# An antibody Fv against an Eggerthellaceae Se/S carrier-like protein

The target was a putative Se/S carrier protein-like domain-containing protein from Eggerthellaceae.

Target sequence: MADGPKAVIVTFHTNTEAMKCGDVCKRHGIAGRLVSIPRDISAGCGYAWRTEAAELDRFLTFLERQSIEHEAVHLRSL

Starting Fv, numbered sequentially along each chain: VH: EVQLVQSGPELKKPGASVKVSCKASGYTFTDYLMNWVRQAPGQGLEWMGWIDTESGKPTYADDFKGRFVFSLDTSVSTAYLQISSLKAEDTAVYYCERRSFSGNWGQGTLVTVSS VL: DIQVTQSPSSLSASVGDRVTITCITSTDNVQLPNWYQQKPGKVPKLLISGDDFLRPGVPSRFSGSGSGTDFTLTISSLQPEDVATYYCLQTRFRGTTFGQGTKVEIK

Structure prediction before any mutation:
Amino acid sequence: MADGPKAVIVTFHTNTEAMKCGDVCKRHGIAGRLVSIPRDISAGCGYAWRTEAAELDRFLTFLERQSIEHEAVHLRSL
Amino acid sequence: EVQLVQSGPELKKPGASVKVSCKASGYTFTDYLMNWVRQAPGQGLEWMGWIDTESGKPTYADDFKGRFVFSLDTSVSTAYLQISSLKAEDTAVYYCERRSFSGNWGQGTLVTVSS
Amino acid sequence: DIQVTQSPSSLSASVGDRVTITCITSTDNVQLPNWYQQKPGKVPKLLISGDDFLRPGVPSRFSGSGSGTDFTLTISSLQPEDVATYYCLQTRFRGTTFGQGTKVEIK
């Protein structure tokens, strides 16, 4: 596949953290959305946050302000 | 373009105080936390803590709770590190770093503490 | 705070060699590391953010991997311009810790 715009997938240690991320981001209008974790990142079920590279730093700063720990940041082609 | 420009080198005697500035440009200053990092001569990088540029609330690493004070002037997009009661072991380069996934660092400020 | 042990503390290798640097944490519930390169007299430069986010302009010979408590920076083919000290950076619950650094030289 040709490389197109890249999405950033942010994972969490627990679904509770992922769901909290989703709730606070929606309430504060933070760009991005919850998605099912892509299979190439995890074989298990669960949620991650999808955003774009340009938004990543602001999103992670927001999470730190909300005391939400993320696990990892993954770059994927759309 | 994100830039962090720090104040120039300082030569101090033990017992004095120093205030290092870090002026930010090219982004909304209050959108990001500001880290402070120390590097003594010939040594590794040592995280000192951060300041929340929106609230002004600092968080200090354990070894930096005391003589080290982070502050801000958001009207000029500037973060400050103040070190009181300087000791010879405070001799180091002090960096500000926009706490981010993109790695934006100031150029460093050498503080030399010498009799 | 997280305890972080980086190894080796120094290494010497030939141009073209594969180089690996390891970073071991005291707990497995950490964010995946950032990796920094610092050349003498220069500010640190971020190479890799998290698992596989290679920063723009960083050569593809650099890669990060690992999970749990064990993380690795790999230089697939060492070049003369890669002479530097490399640091891993770990973050957990508002704490942040640099590894002690790995000095890489050409023999």

All structures and effects on binding described here were computed, not measured.

## The rim of the site and the heavy-chain CDR3 tip

The first variant combined heavy-chain Y32F + light-chain N29S, and according to the structural model it left binding unaffected. Phe32, in CDR1, kept the tyrosine's contact with the target's Asp57 and also reached Arg58. Light-chain Asn29 had hydrogen-bonded to the target's His13, a contact the shorter serine lost. The starting Fv remained the working design.

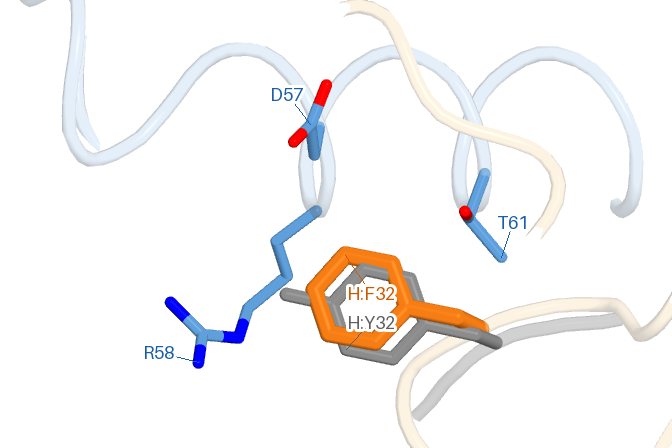
Heavy-chain Y32F, with the old side chain in gray, the new one in orange and target Asp57, Arg58 and Thr61 in blue. Here and below, any dashes link polar atoms that lie close in one sampled model; only those that persist from model to model count as bonds in the text.

With heavy-chain S102R in place, predicted binding was about the same as for the working design. Ser102, in CDR3, had hydrogen-bonded to the target's Asp57, whereas arginine found no steady partner despite its complementary charge. Light-chain Asp51 gained contact with target Val73, while light-chain Gln31 lost its hydrogen bond to His70. The serine stayed.

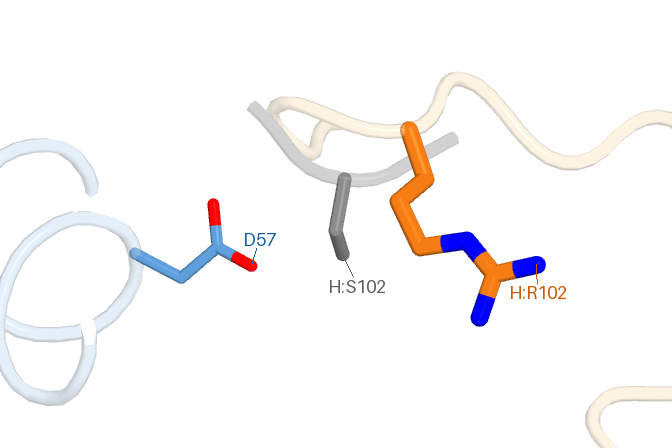
Heavy-chain S102R with target Asp57.

Tried alone, heavy-chain Y32F kept predicted binding steady. Both rings lay against the target's Asp57, suggesting that the hydroxyl added little. Light-chain Gln31 again lost its bond to target His70, and the substitution was not kept.

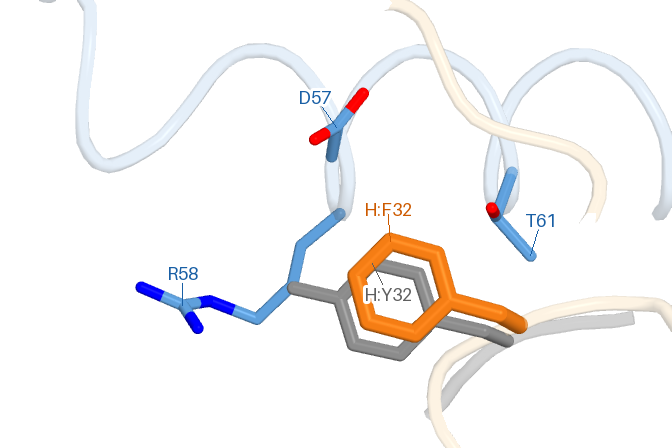
Heavy-chain Y32F with target Asp57, Arg58 and Thr61.

## Light-chain CDR1 and heavy-chain CDR2

Set against the working design, light-chain P33R had the predicted advantage. Neither proline nor arginine at this CDR1 position touched the target steadily, but the whole Fv shifted. In the heavy chain, Tyr32 reached the target's Arg58, Trp50 met Glu64, and Thr53 hydrogen-bonded to Arg65. Meanwhile, Arg99 moved off Glu64, and Phe101 left Leu60 and Val73. The benefit was probably indirect, perhaps because replacing a rigid proline let the loop settle differently. P33R was carried forward.

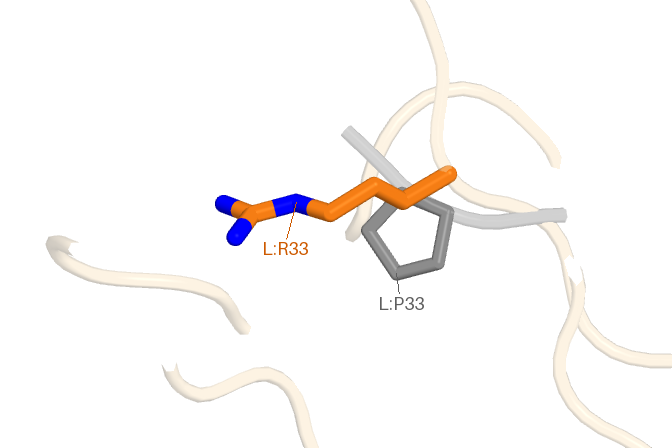
Light-chain P33R, with the old binder laid onto the new pose and no target residue close enough to draw.

The binder bearing heavy-chain T53N was predicted to perform like the working design. Asparagine only grazed the target's Arg65, giving up the threonine's new hydrogen bond, and heavy-chain Leu33 slipped off Glu64. That bond seemed dispensable, perhaps because neighboring acidic residues in CDR2 also paired with Arg65. Thr53 was retained.

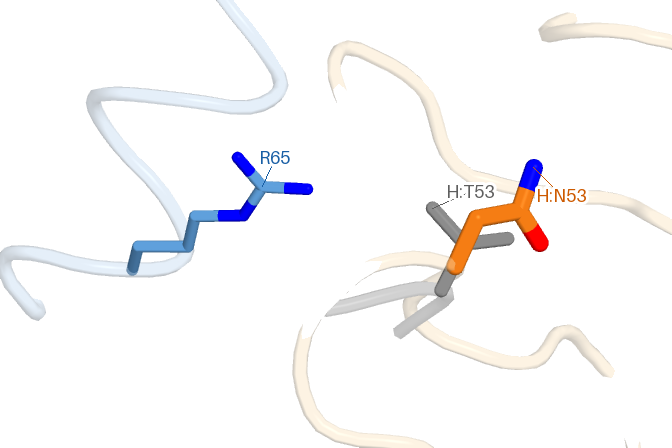
Heavy-chain T53N with target Arg65.

## The two CDR3 loops along the target's helix

According to the model, heavy-chain R99N increased binding. In the shifted pose, Arg99 had only brushed the target's Asp57. Asparagine nestled against that residue and hydrogen-bonded both to its backbone and to Thr61, although heavy-chain Leu33 lost contact with Thr61 and Glu64. A short amide apparently fitted these polar groups better than a long, charged side chain. R99N joined the working design.

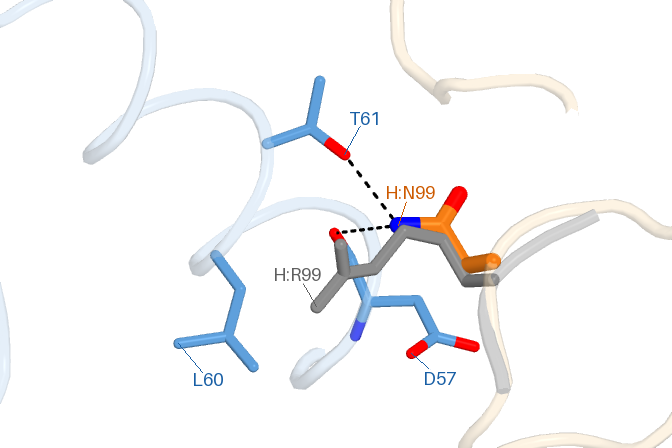
Heavy-chain R99N with target Asp57, Leu60 and Thr61.

With light-chain F93Y, predicted binding was essentially unchanged. Phe93, in CDR3, had rested against the target's Glu64 and Glu69. Tyrosine kept only Glu69, and its hydroxyl found no hydrogen-bond partner. Light-chain Phe53 picked up target Lys6, but the working design stayed as it was.

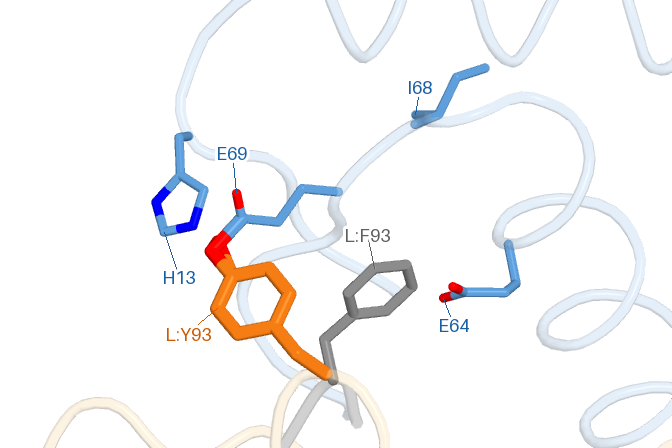
Light-chain F93Y with target His13, Glu64, Ile68 and Glu69.

Next door, light-chain R94A lowered predicted binding. Arg94 had formed a salt bridge with the target's Glu64, and alanine, small and uncharged, made no lasting contact. No other contact changed, so the lost charge pair was the likely cause. Arg94 was kept.

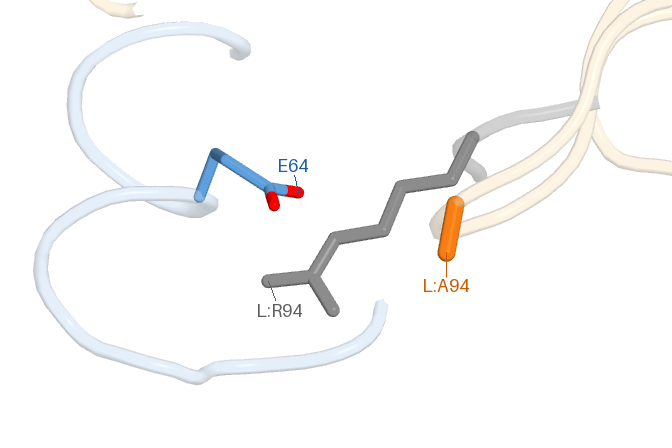
Light-chain R94A with target Glu64.

Comparing heavy-chain R98N + light-chain F93K with the working design, the prediction favored the working design. Arg98 had only skimmed the target's Asp57, and asparagine made no steady contact. Lys93 lost the ring's contacts with Glu64 and Glu69 without pairing with either acid. Heavy-chain Asn99 also lost its bond to the Asp57 backbone. New contacts from heavy-chain Leu33 to Thr61 and light-chain Phe53 to Lys6 evidently did not compensate. Neither substitution could be singled out, and both were dropped.

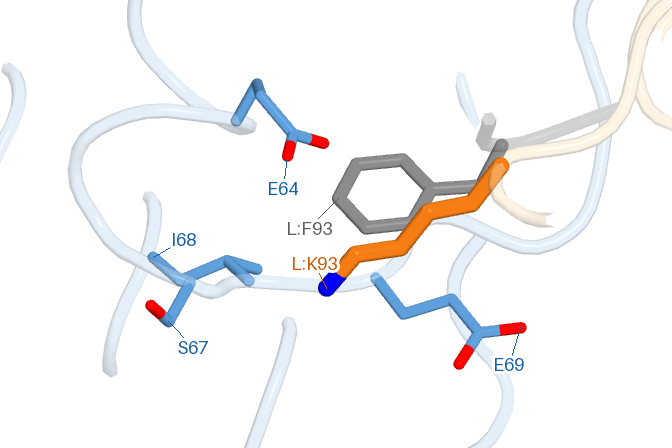
Light-chain F93K with target Glu64, Ser67, Ile68 and Glu69.

The binder carrying heavy-chain N99L underperformed the working design in the model. Leucine is close to asparagine in size, but its side chain cannot hydrogen-bond. It lost both bonds and sat only loosely by the target's Asp57, Leu60 and Thr61, though heavy-chain Leu33 regained Thr61. This suggested that the amide's chemistry mattered more than its compactness, and Asn99 stayed.

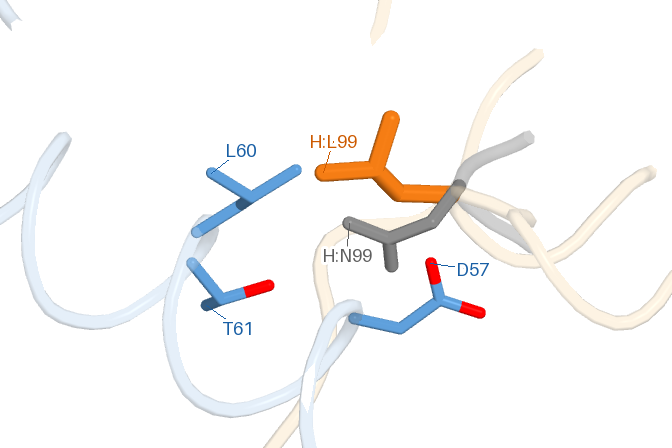
Heavy-chain N99L with target Asp57, Leu60 and Thr61.

## Around Asp57 and the loop beyond the helix

The model indicated that heavy-chain Y32D + S100Y sharply decreased binding. Tyr32 had covered the target's Asp57 and Arg58, whereas aspartate put a negative charge beside the already negative Asp57. Tyr100 reached Leu60, where serine had merely grazed Asp57. Heavy-chain Thr53 and Ser102 lost their hydrogen bonds to Arg65 and Asp57, and light-chain Phe93 slid from Glu64 toward Ser67 and Ile68. Charge repulsion was a plausible cause, but the added bulk at position 100 could also have contributed. Neither substitution was kept.

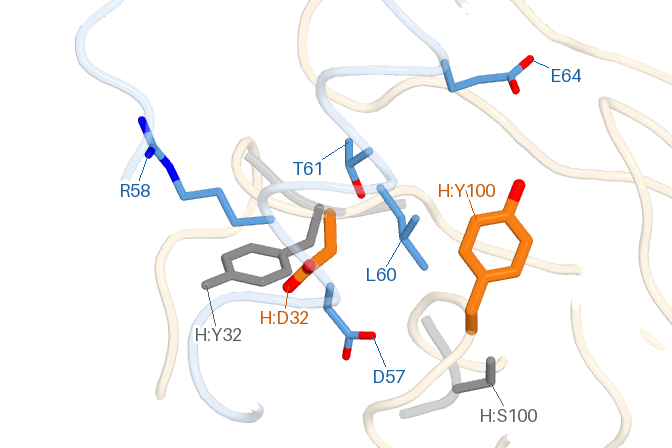
Heavy-chain Y32D + S100Y with target Asp57, Arg58, Leu60, Thr61 and Glu64.

With heavy-chain S102N + light-chain F93W in place, predicted binding was stronger than for the working design. Asn102 preserved the serine's backbone and side-chain hydrogen bonds to the target's Asp57 and added one to the backbone of Ala53. The broader Trp93 ring left Glu64 and spread across Ser67, Ile68 and Glu69 in the target's loop. Light-chain Arg94 settled closer against Glu64, and heavy-chain Leu33 met Thr61. Either substitution could have supplied the gain, and both were carried forward.

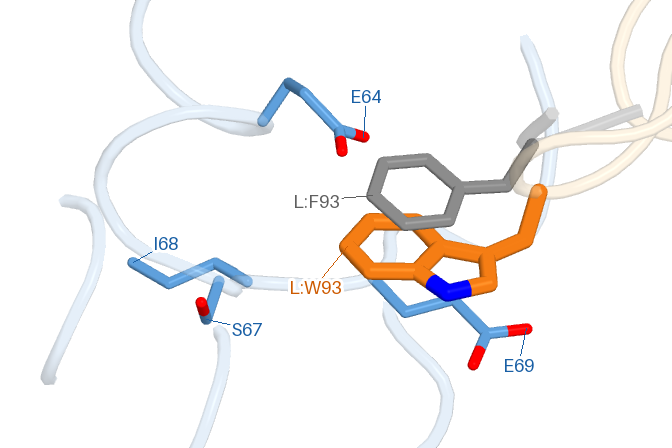
Light-chain F93W with target Glu64, Ser67, Ile68 and Glu69.

Here heavy-chain N102Q held predicted binding steady. Glutamine, one carbon longer, still bonded to the backbone of target Ala53, and its own backbone still bonded to Asp57. The side-chain bond to Asp57 disappeared, apparently at little cost. Asn102 remained.

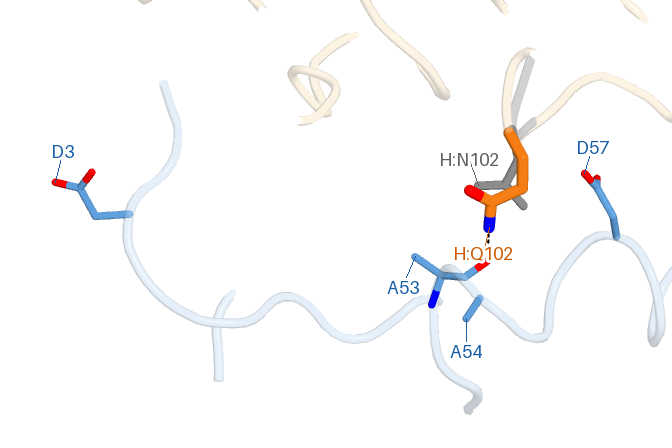
Heavy-chain N102Q with target Asp3, Ala53, Ala54 and Asp57.

Between heavy-chain Y32M and the working design, the computed advantage went to the working design. Methionine touched the target's Asp57 and Arg58 just as tyrosine had, and the only contact lost was between light-chain Phe53 and target Ala53. The contacts therefore explained little. Since phenylalanine had been tolerated earlier, a flat, rigid ring may suit this spot better than a flexible chain. Tyr32 stayed.

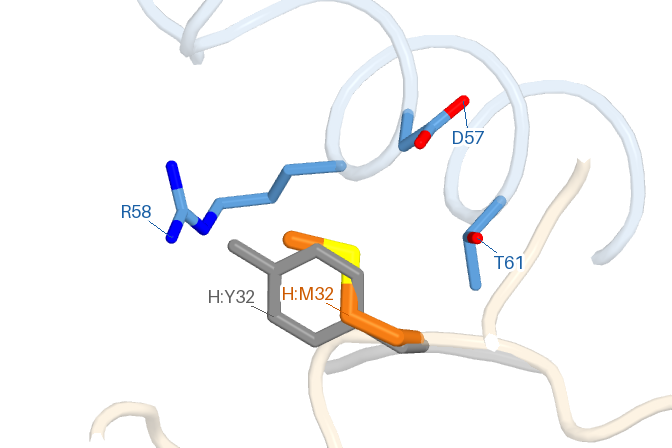
Heavy-chain Y32M with target Asp57, Arg58 and Thr61.

The binder bearing heavy-chain F101K was predicted to fall far short of the working design. Phe101 had lain on the target's Ala53 and Leu56 while its backbone hydrogen-bonded to Asp57. With lysine, the model could not place the Fv reliably, so no new contacts could be read. Replacing a ring with a charge on this hydrophobic patch probably removed an anchor, and the substitution was discarded.

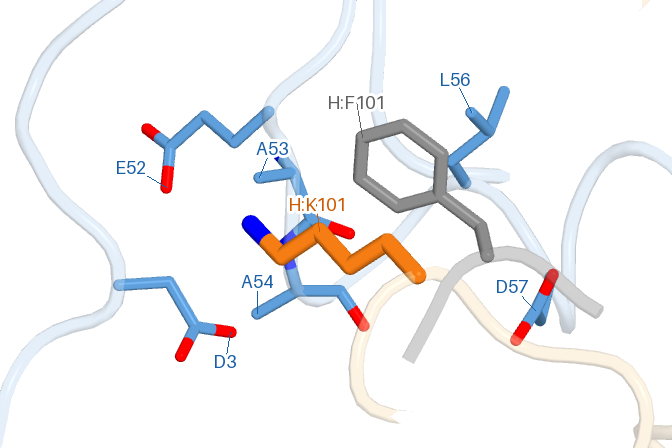
Heavy-chain F101K, laid onto the earlier design's pose, with target residues including Ala53, Leu56 and Asp57.

## The interface as a whole

The best design carried heavy-chain R99N + S102N and light-chain P33R + F93W. It was predicted to bind far better than the starting Fv, with a confidently modelled interface.

Final Fv: VH: EVQLVQSGPELKKPGASVKVSCKASGYTFTDYLMNWVRQAPGQGLEWMGWIDTESGKPTYADDFKGRFVFSLDTSVSTAYLQISSLKAEDTAVYYCERNSFNGNWGQGTLVTVSS VL: DIQVTQSPSSLSASVGDRVTITCITSTDNVQLRNWYQQKPGKVPKLLISGDDFLRPGVPSRFSGSGSGTDFTLTISSLQPEDVATYYCLQTRWRGTTFGQGTKVEIK

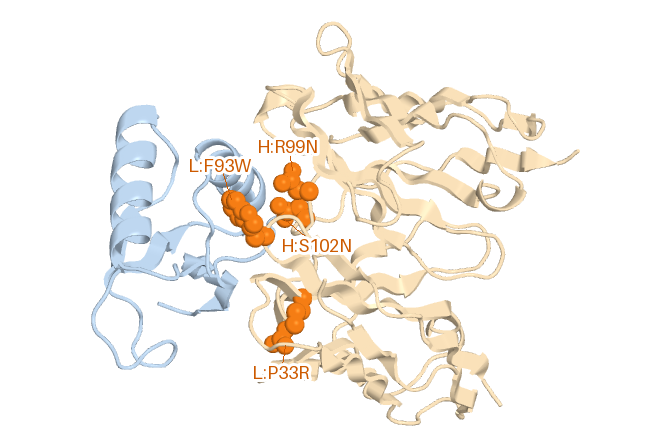
The final complex, with the target in pale blue, the binder in pale orange and side chains that differ from the start as orange spheres.

The predictions favor a binder that follows the target's helix from Ala53 to Arg65. In the heavy chain, they favor a hydrophobic ring at position 101 over Ala53 and Leu56, an aromatic at 32 against Asp57 and Arg58, and asparagine at 99 to bond with Asp57 and Thr61. Position 102 is more forgiving, with either amide reaching the Ala53 backbone. Heavy-chain Asp31 pairs with the target's Arg58, and Asp52 and Glu54 with Arg65, though these salt bridges were never tested by substitution.

In the light chain, the predictions favor arginine at 94 opposite the target's Glu64, an aromatic at 93 along the Ser67 to Glu69 loop, and arginine over proline at 33, apparently for its effect on the pose.

They argue against lysine at heavy-chain 101, leucine at 99, methionine at 32, and removing the charge at light-chain 94. Less certainly, because these came in pairs, they disfavor an acid at heavy-chain 32, bulk at 100, asparagine at 98 and lysine at light-chain 93. A nearby target acid is not reason enough to add a positive charge: around Asp57, the predictions favor neutral side chains that reach the right hydrogen-bond partners.